# Designing a nanobody against a ketosteroid isomerase family protein

The target is a ketosteroid isomerase family protein from *Alkalicoccobacillus gibsonii*, possibly a single domain of it.

Target sequence: MSNSELGITFIYPNNCGNSPKTVKLKELYQSLIAGNLDLLIESVDDEVLWTLIGDSQIKGKQNLIDKVESYSLEQIDSLVIKSIITHGKLGSVSGKFTLKEDTRDVHFSTTFLFSSVSSKSKIIEIDTYIIRGSV

Starting nanobody, numbered sequentially along the chain: QVQLQESGGGLVQAGGSLRLSCAASGRISGFYSVGWFRQAPGTEREFVAAIRVGDGSTYYADSVKGRFTISIDKAKNTVYLQMNSLKPEDTAVYYCAAEMFPGDLSDAAYWGQGTQVTVSS

A model of the two together, with the target as the first chain:
């Protein structure tokens, strides 16, 4: 089922390029907001380390999947990717999203470390920065 | 959709105790923080207590320190507020609030409908 059929808005920049890692990261976010974890499960290493800066650190693939499921991703109303940048083993995705029950933007930046420069490499580290617009 | 439901309010004499519960319809492990606010008629809503879901750190308003204890049962998707040594000034509607991201809980996206606590002198 497409994101538009679920009422979820997905916006992606025209000019972020088409390198294999860039395409993979775009597809990863598309699948996640559609509630499909298959690509995430395939893409992360068994020993992945996910740091939610200012919050917690999640170690290992199963714990990462459990944490993602705990977010209840169906609550996302829109996702706007502002940039995807890839270089060597590194990838970065930044953007914003809204929740159905809150009209305020939630801004994020996520850095991905891949195990190699190969398009078949696994994500071994993820650092996520999330900020809501009020303090 | 995420909903918070408070329970456990009621009428109690000064010096008594009550335990409030806040049950979440979504997974409580997905929140950054959950906490309690209260509002008496004619006053502003005020912070009572909060717990950071990830590490269990707790925070209390000065007016309730030593009397109230916040706790979390992740398996039951429930946050509790144990209120001991209750005073008439604790009379208020108590609201549960939850926030998914680091920030001020007073700006939280999710709020319960409230449960009345009345402390008679």
């Amino acid at each position: 089922m497409s994101n538009s059929e679920l009422g979820i808005t997905f916006i992606y920049p025209n000019n972020c390029g088409n390198s294999p890692k860039t395409v993979k990261l775009k597809e990863l976010y598309q699948s996640l907001i559609a509630g499909n974890l298959d690509l995430l499960i395939e893409s992360v290493d068994d020993e992945v380390l996910w740091t939610l800066i200012g919050d917690s650190q999640i170690k290992g693939k199963q714990n990462l999947i459990d944490k993602v499921e705990s977010y209840s991703l169906e609550q996302i109303d829109s996702l706007v990717i502002k940039s995807i940048i890839t270089h060597g083993k590194l990838g970065s995705v930044s953007g914003k999203f809204t929740l159905k029950e809150d009209t305020r933007d939630v801004h994020f930046s996520t850095t991905f470390l891949f195990s190699s420069v190969s398009s078949k490499s696994k994500i071994i580290e993820i650092d996520t920065y999330i900020i809501r617009g009020s303090v | 959709q995420v909903q918070l439901q408070e329970s456990g309010g009621g009428l109690v004499q000064a010096g008594g105790s009550l335990r409030l519960s806040c049950a979440a319809s979504g997974r409580i492990s997905g929140f950054y923080s959950v906490g309690w606010f209260r509002q008496a008629p004619g006053t502003e809503r005020e912070f009572v207590a909060a717990i950071r879901v990830g590490d269990g750190s707790t925070y209390y308003a000065d007016s309730v320190k030593g009397r109230f204890t916040i706790s979390i049962d992740k398996a039951k998707n429930t946050v509790y507020l144990q209120m001991n040594s209750l005073k008439p000034e604790d009379t208020a509607v108590y609201y549960c609030a939850a926030e998914m991201f680091p920030g001020d809980l007073s700006d939280a996206a999710y709020w319960g409908q409230g449960t009345q606590v009345t402390v008679s002198s």

All structures and outcomes here come from computer prediction, and none is an experimental measurement.

## Step 1

What follows from combining p.Arg27Phe in the binder's CDR1 with p.Pro102Ala in CDR3?

The pair is predicted to be harmful. Neither the starting design nor the variant is placed reliably on the target, so contacts cannot explain why. The starting design remains the running best.

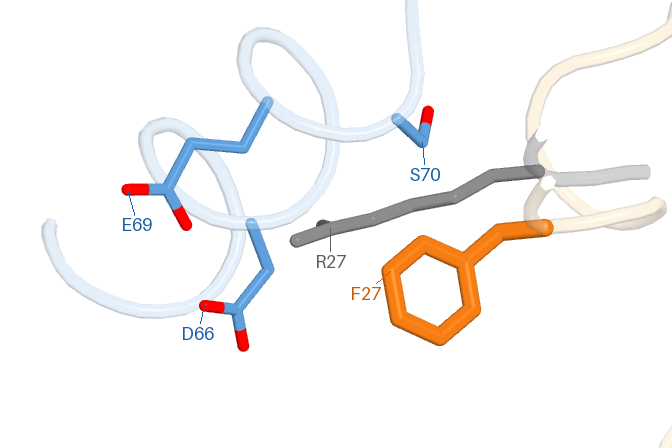
Close-up of p.Arg27Phe with target Asp66, Glu69 and Ser70, showing the old side chain in gray, the new one in orange and target residues in blue. Only one of the repeated predictions is pictured each time, with dashes for its possible hydrogen bonds; some don't hold up in repeat predictions, and the text doesn't count them.

## Step 2

How does p.Asp104Ser in CDR3 fare?

It is computed to be neutral. Removing this negative charge leaves the binding mode as uncertain as before, and the replacement is not kept.

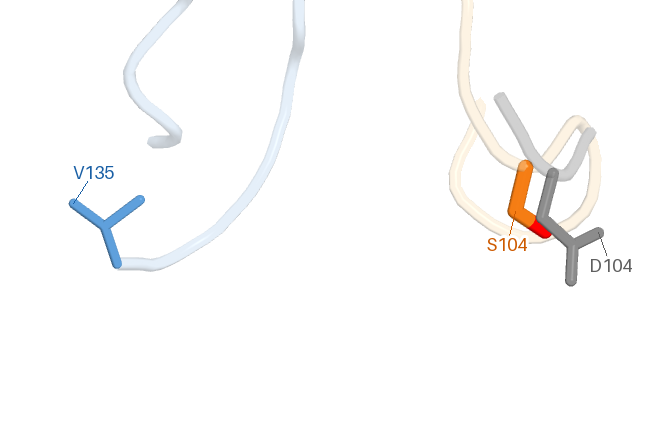
The binder's p.Asp104Ser with target Val135.

## Step 3

What does p.Met100Tyr in CDR3 do?

The modelled interface improves. The nanobody now settles into a credible position, with its Tyr100 against the target's helical Tyr71. A rigid aromatic ring plausibly fits that neighbor better than flexible methionine. This variant becomes the running best.

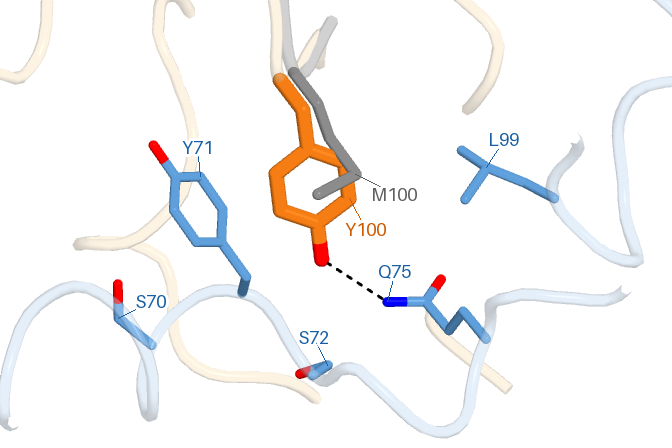
The binder's p.Met100Tyr with target Ser70, Tyr71, Ser72, Gln75 and Leu99.

## Step 4

What is the effect of p.Tyr110Ser in CDR3?

It is predicted to be very harmful. The binder's Tyr110 rests on the target's Leu99 and Glu101, and with serine the complex is no longer modelled reliably. Serine offers a hydroxyl but no ring, suggesting that the broad ring surface matters. Tyrosine stays.

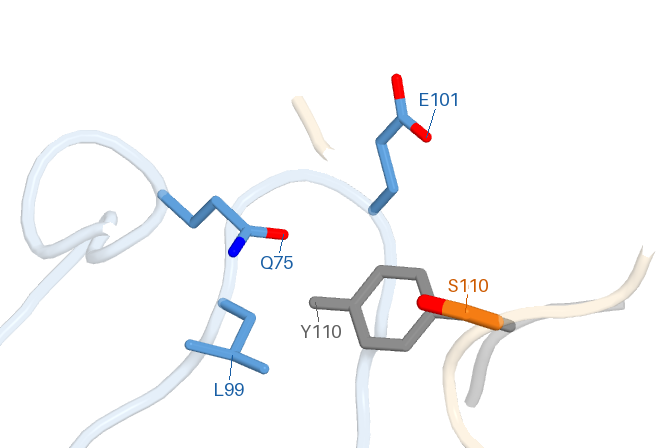
The binder's p.Tyr110Ser with target Gln75, Leu99 and Glu101.

## Step 5

How do p.Ser29Glu in CDR1 and p.Glu99Asp in CDR3 perform together?

They come out behind in the prediction. Binder position 29 keeps its backbone hydrogen bond to the target's Lys67, and position 99 its salt bridge to the target's Arg132. Elsewhere, the binder's Gln1 and Arg52 lose hydrogen bonds to the target's Glu101 and Gly54 backbone, respectively, and its Arg27 leaves the target's Glu69. The binder may have shifted, but neither replacement can be blamed alone. Both are dropped.

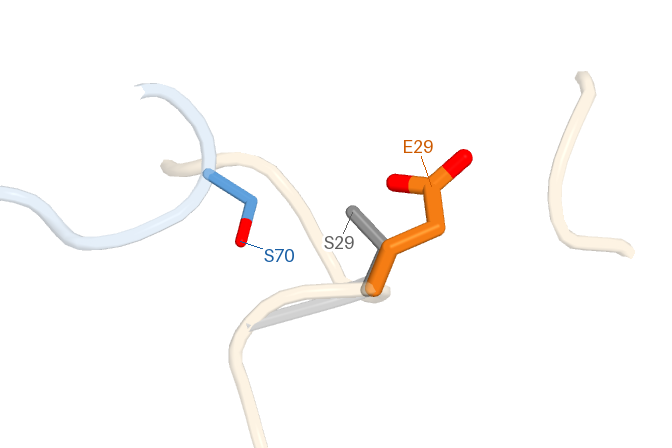
The binder's p.Ser29Glu with target Ser70.

## Step 6

What happens with p.Tyr100Trp in CDR3?

The modelled interface deteriorates sharply. The binder's Tyr100 lies against the target's Tyr71, whereas tryptophan leaves the docking uncertain. Being aromatic is apparently not enough: the double ring may be too bulky, and it lacks tyrosine's hydroxyl. The running best is unchanged.

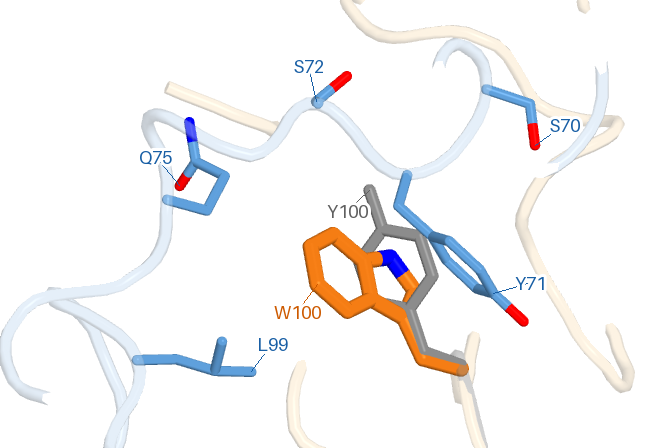
The binder's p.Tyr100Trp with target Ser70, Tyr71, Ser72, Gln75 and Leu99.

## Step 7

Where does p.Tyr110Gln in CDR3 leave the design?

It falls far behind in the prediction. No dependable arrangement remains once the ring lying on the target's Leu99 and Glu101 is gone. Glutamine reaches farther than serine, but its polar amide is probably a poor partner for leucine. It is discarded.

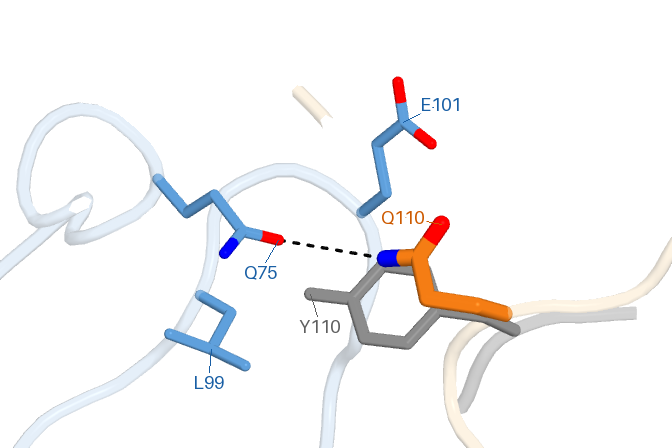
The binder's p.Tyr110Gln with target Gln75, Leu99 and Glu101.

## Step 8

What comes of pairing p.Tyr32Asn in CDR1 with p.Tyr110Lys in CDR3?

The combination is computed to be strongly unfavorable. It removes the rings that meet the target's Asp55 and its Leu99 and Glu101, and the binder's placement becomes doubtful. Lysine could in principle pair with glutamate, but no rescue appears. The result fits the earlier losses at binder position 110, though Asn32 may contribute. Neither is kept.

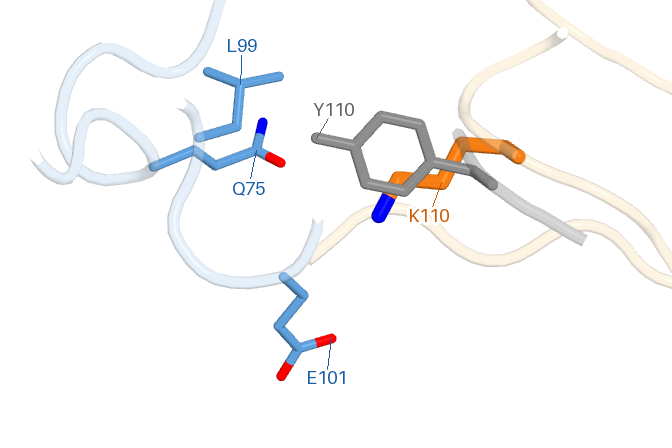
The binder's p.Tyr110Lys with target Gln75, Leu99 and Glu101.

## Step 9

How does the design respond to p.Ser29Asp in CDR1?

The modelled interface improves greatly. The binder's Ser29 made a backbone hydrogen bond to the target's Lys67, while Asp29 sits near the target's Asp66, a like charge that would ordinarily repel it. Local contacts therefore do not explain the gain.

Elsewhere, the binder's Arg27 forms a salt bridge with the target's Asp66, its Tyr100 reaches the target's Gln75, and its Phe101 meets the target's Arg132, although its Gln1 and Arg52 lose hydrogen bonds. Aspartate may favor a loop shape that seats the binder better. This is the new running best.

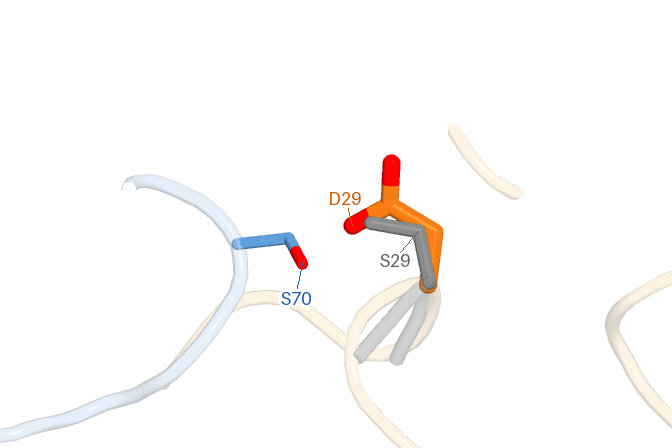
The binder's p.Ser29Asp with target Ser70.

## Step 10

What does p.Ile28Leu in CDR1 bring?

It is computed to be unfavorable. Neither side chain touches the target consistently, so any cause is probably indirect, perhaps altered branching within the loop that carries the binder's Arg27 and Asp29. Isoleucine stays.

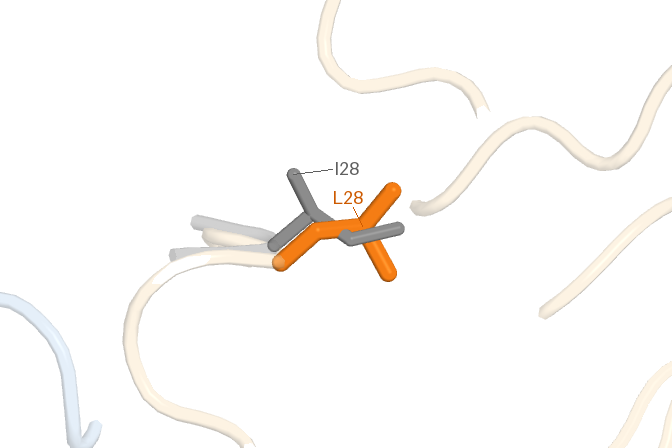
The binder's p.Ile28Leu, with no target residue close enough to be drawn.

## Step 11

How do p.Ala108Glu and p.Ala109Leu, neighbors in CDR3, fare together?

They are predicted to be very harmful. The binder's Ala108 only grazes the target's Arg104 and Arg132, and its Ala109 sits against the target's Asp102. With the larger side chains, no trustworthy complex emerges, despite the prospect of glutamate pairing with arginine. Crowding is plausible, but either replacement could be responsible. Both alanines stay.

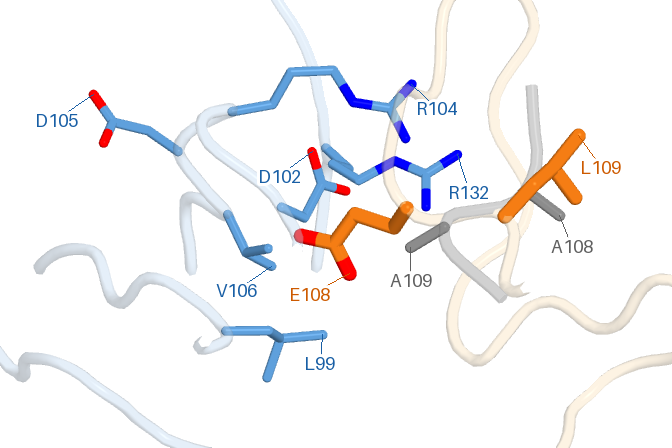
The binder's p.Ala109Leu and p.Ala108Glu, laid onto the earlier design's pose, with target Leu99, Asp102, Arg104, Asp105, Val106 and Arg132.

## Step 12

What results from p.Tyr32His in CDR1?

The variant comes out behind in the prediction. Histidine lies against the target's Asp55, as tyrosine does, and even adds a hydrogen bond to it. The contacts thus leave the loss unexplained, though the larger ring may support the binder's loops better. Tyrosine is retained.

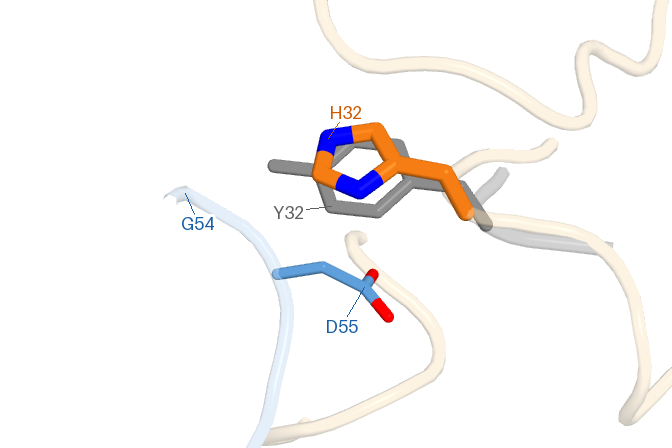
The binder's p.Tyr32His with target Gly54 and Asp55.

## Step 13

What is the consequence of p.Asp107Glu in CDR3?

It is predicted to be harmless, with no real gain. The binder's Asp107 hydrogen-bonds through its backbone to the target's Arg104 and Arg132, and glutamate keeps only the Arg104 link. Backbone bonding may explain why side-chain length matters little. The running best stands.

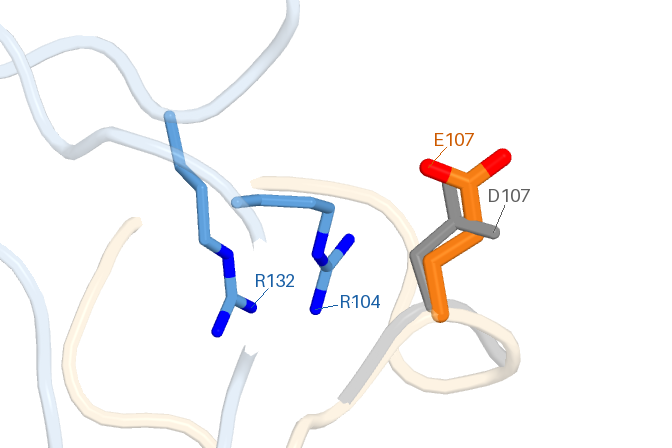
The binder's p.Asp107Glu with target Arg104 and Arg132.

## Step 14

How does p.Gly26Leu in CDR1 turn out?

The prediction is essentially level. Leucine makes fuller contact with the target's Ser72, which glycine only brushes, but the binder's Tyr100 loses touch with the target's Gln75. These changes may cancel, and a small polar serine offers leucine little hydrophobic surface. Glycine remains.

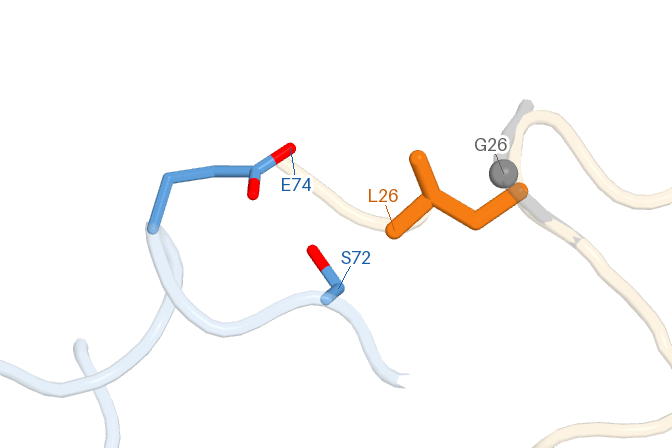
The binder's p.Gly26Leu with target Ser72 and Glu74.

## Step 15

What happens when p.Gly54Asn in CDR2 accompanies p.Tyr110Phe in CDR3?

The pair is predicted to be helpful. The binder's Gly54 had no lasting target contact, whereas Asn54 hydrogen-bonds to both the backbone and side chain of the target's Asp55 and touches its Ser56. The binder's Phe110 gives up tyrosine's hydrogen bond to the target's Gln75 but lies against that residue and Leu99, suggesting that the hydroxyl is dispensable.

The binder's Gln1 and Val2 also engage the target's Gln75, while its Tyr100 loses packing there, and its Gln3 hydrogen-bonds to the target's Glu101. Credit cannot be assigned to either replacement alone. Both enter the running best.

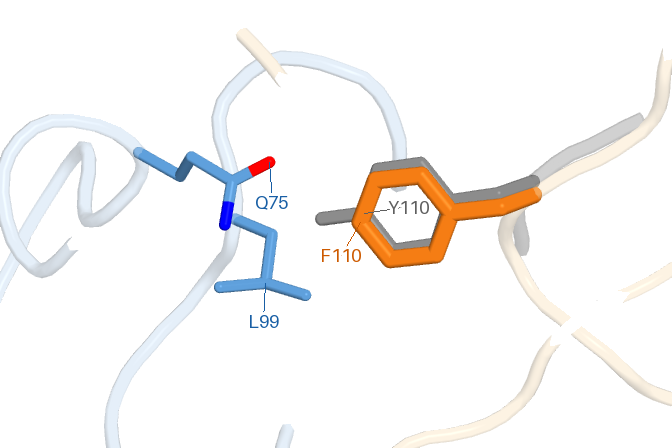
The binder's p.Tyr110Phe with target Gln75 and Leu99.

## Step 16

What does p.Phe101Ile in CDR3 change?

The modelled interface holds about steady. Phenylalanine touches the target's Phe97, Val106, Ile130 and Arg132. Isoleucine keeps the Ile130 and Arg132 contacts and trades the others for the target's Ile131, while the binder's Gln1 leaves the target's Lys100. This largely hydrophobic patch seems to accept either nonpolar shape. Phenylalanine stays.

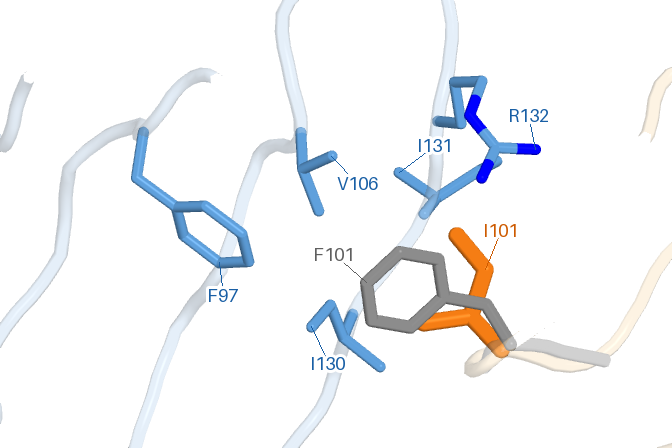
The binder's p.Phe101Ile with target Phe97, Val106, Ile130, Ile131 and Arg132.

## The overall best and what the target favors

The overall best is the design from step 15, carrying p.Ser29Asp, p.Gly54Asn, p.Met100Tyr and p.Tyr110Phe. It comes out far ahead of the start in the prediction, with a confidently modelled interface.

Final sequence: QVQLQESGGGLVQAGGSLRLSCAASGRIDGFYSVGWFRQAPGTEREFVAAIRVNDGSTYYADSVKGRFTISIDKAKNTVYLQMNSLKPEDTAVYYCAAEYFPGDLSDAAFWGQGTQVTVSS

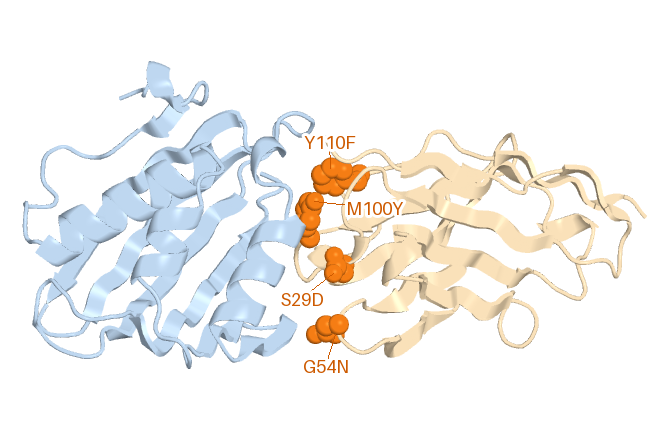
The whole final complex, with the target pale blue, the binder pale orange and side chains that differ from the start as orange spheres.

In CDR3, the predictions favor tyrosine at binder position 100, which lies against the target's Tyr71 and hydrogen-bonds to its backbone and to the target's Gln75. Binder position 110 suits an aromatic ring over the target's Leu99, and position 101 a sizeable nonpolar side chain near the target's Ile130. The binder's Glu99 supplies a salt bridge to the target's Arg132.

In CDR1, the predictions favor Asp29, Ile28 and Tyr32, with Arg27 pairing with the target's Asp66. In CDR2, Asn54 offers hydrogen bonds to the target's Asp55, although its benefit is seen only alongside Phe110.

The predictions argue against tryptophan at binder position 100, polar side chains without a ring at 110, leucine at 28, histidine at 32, and the bulkier Glu108 and Leu109 together.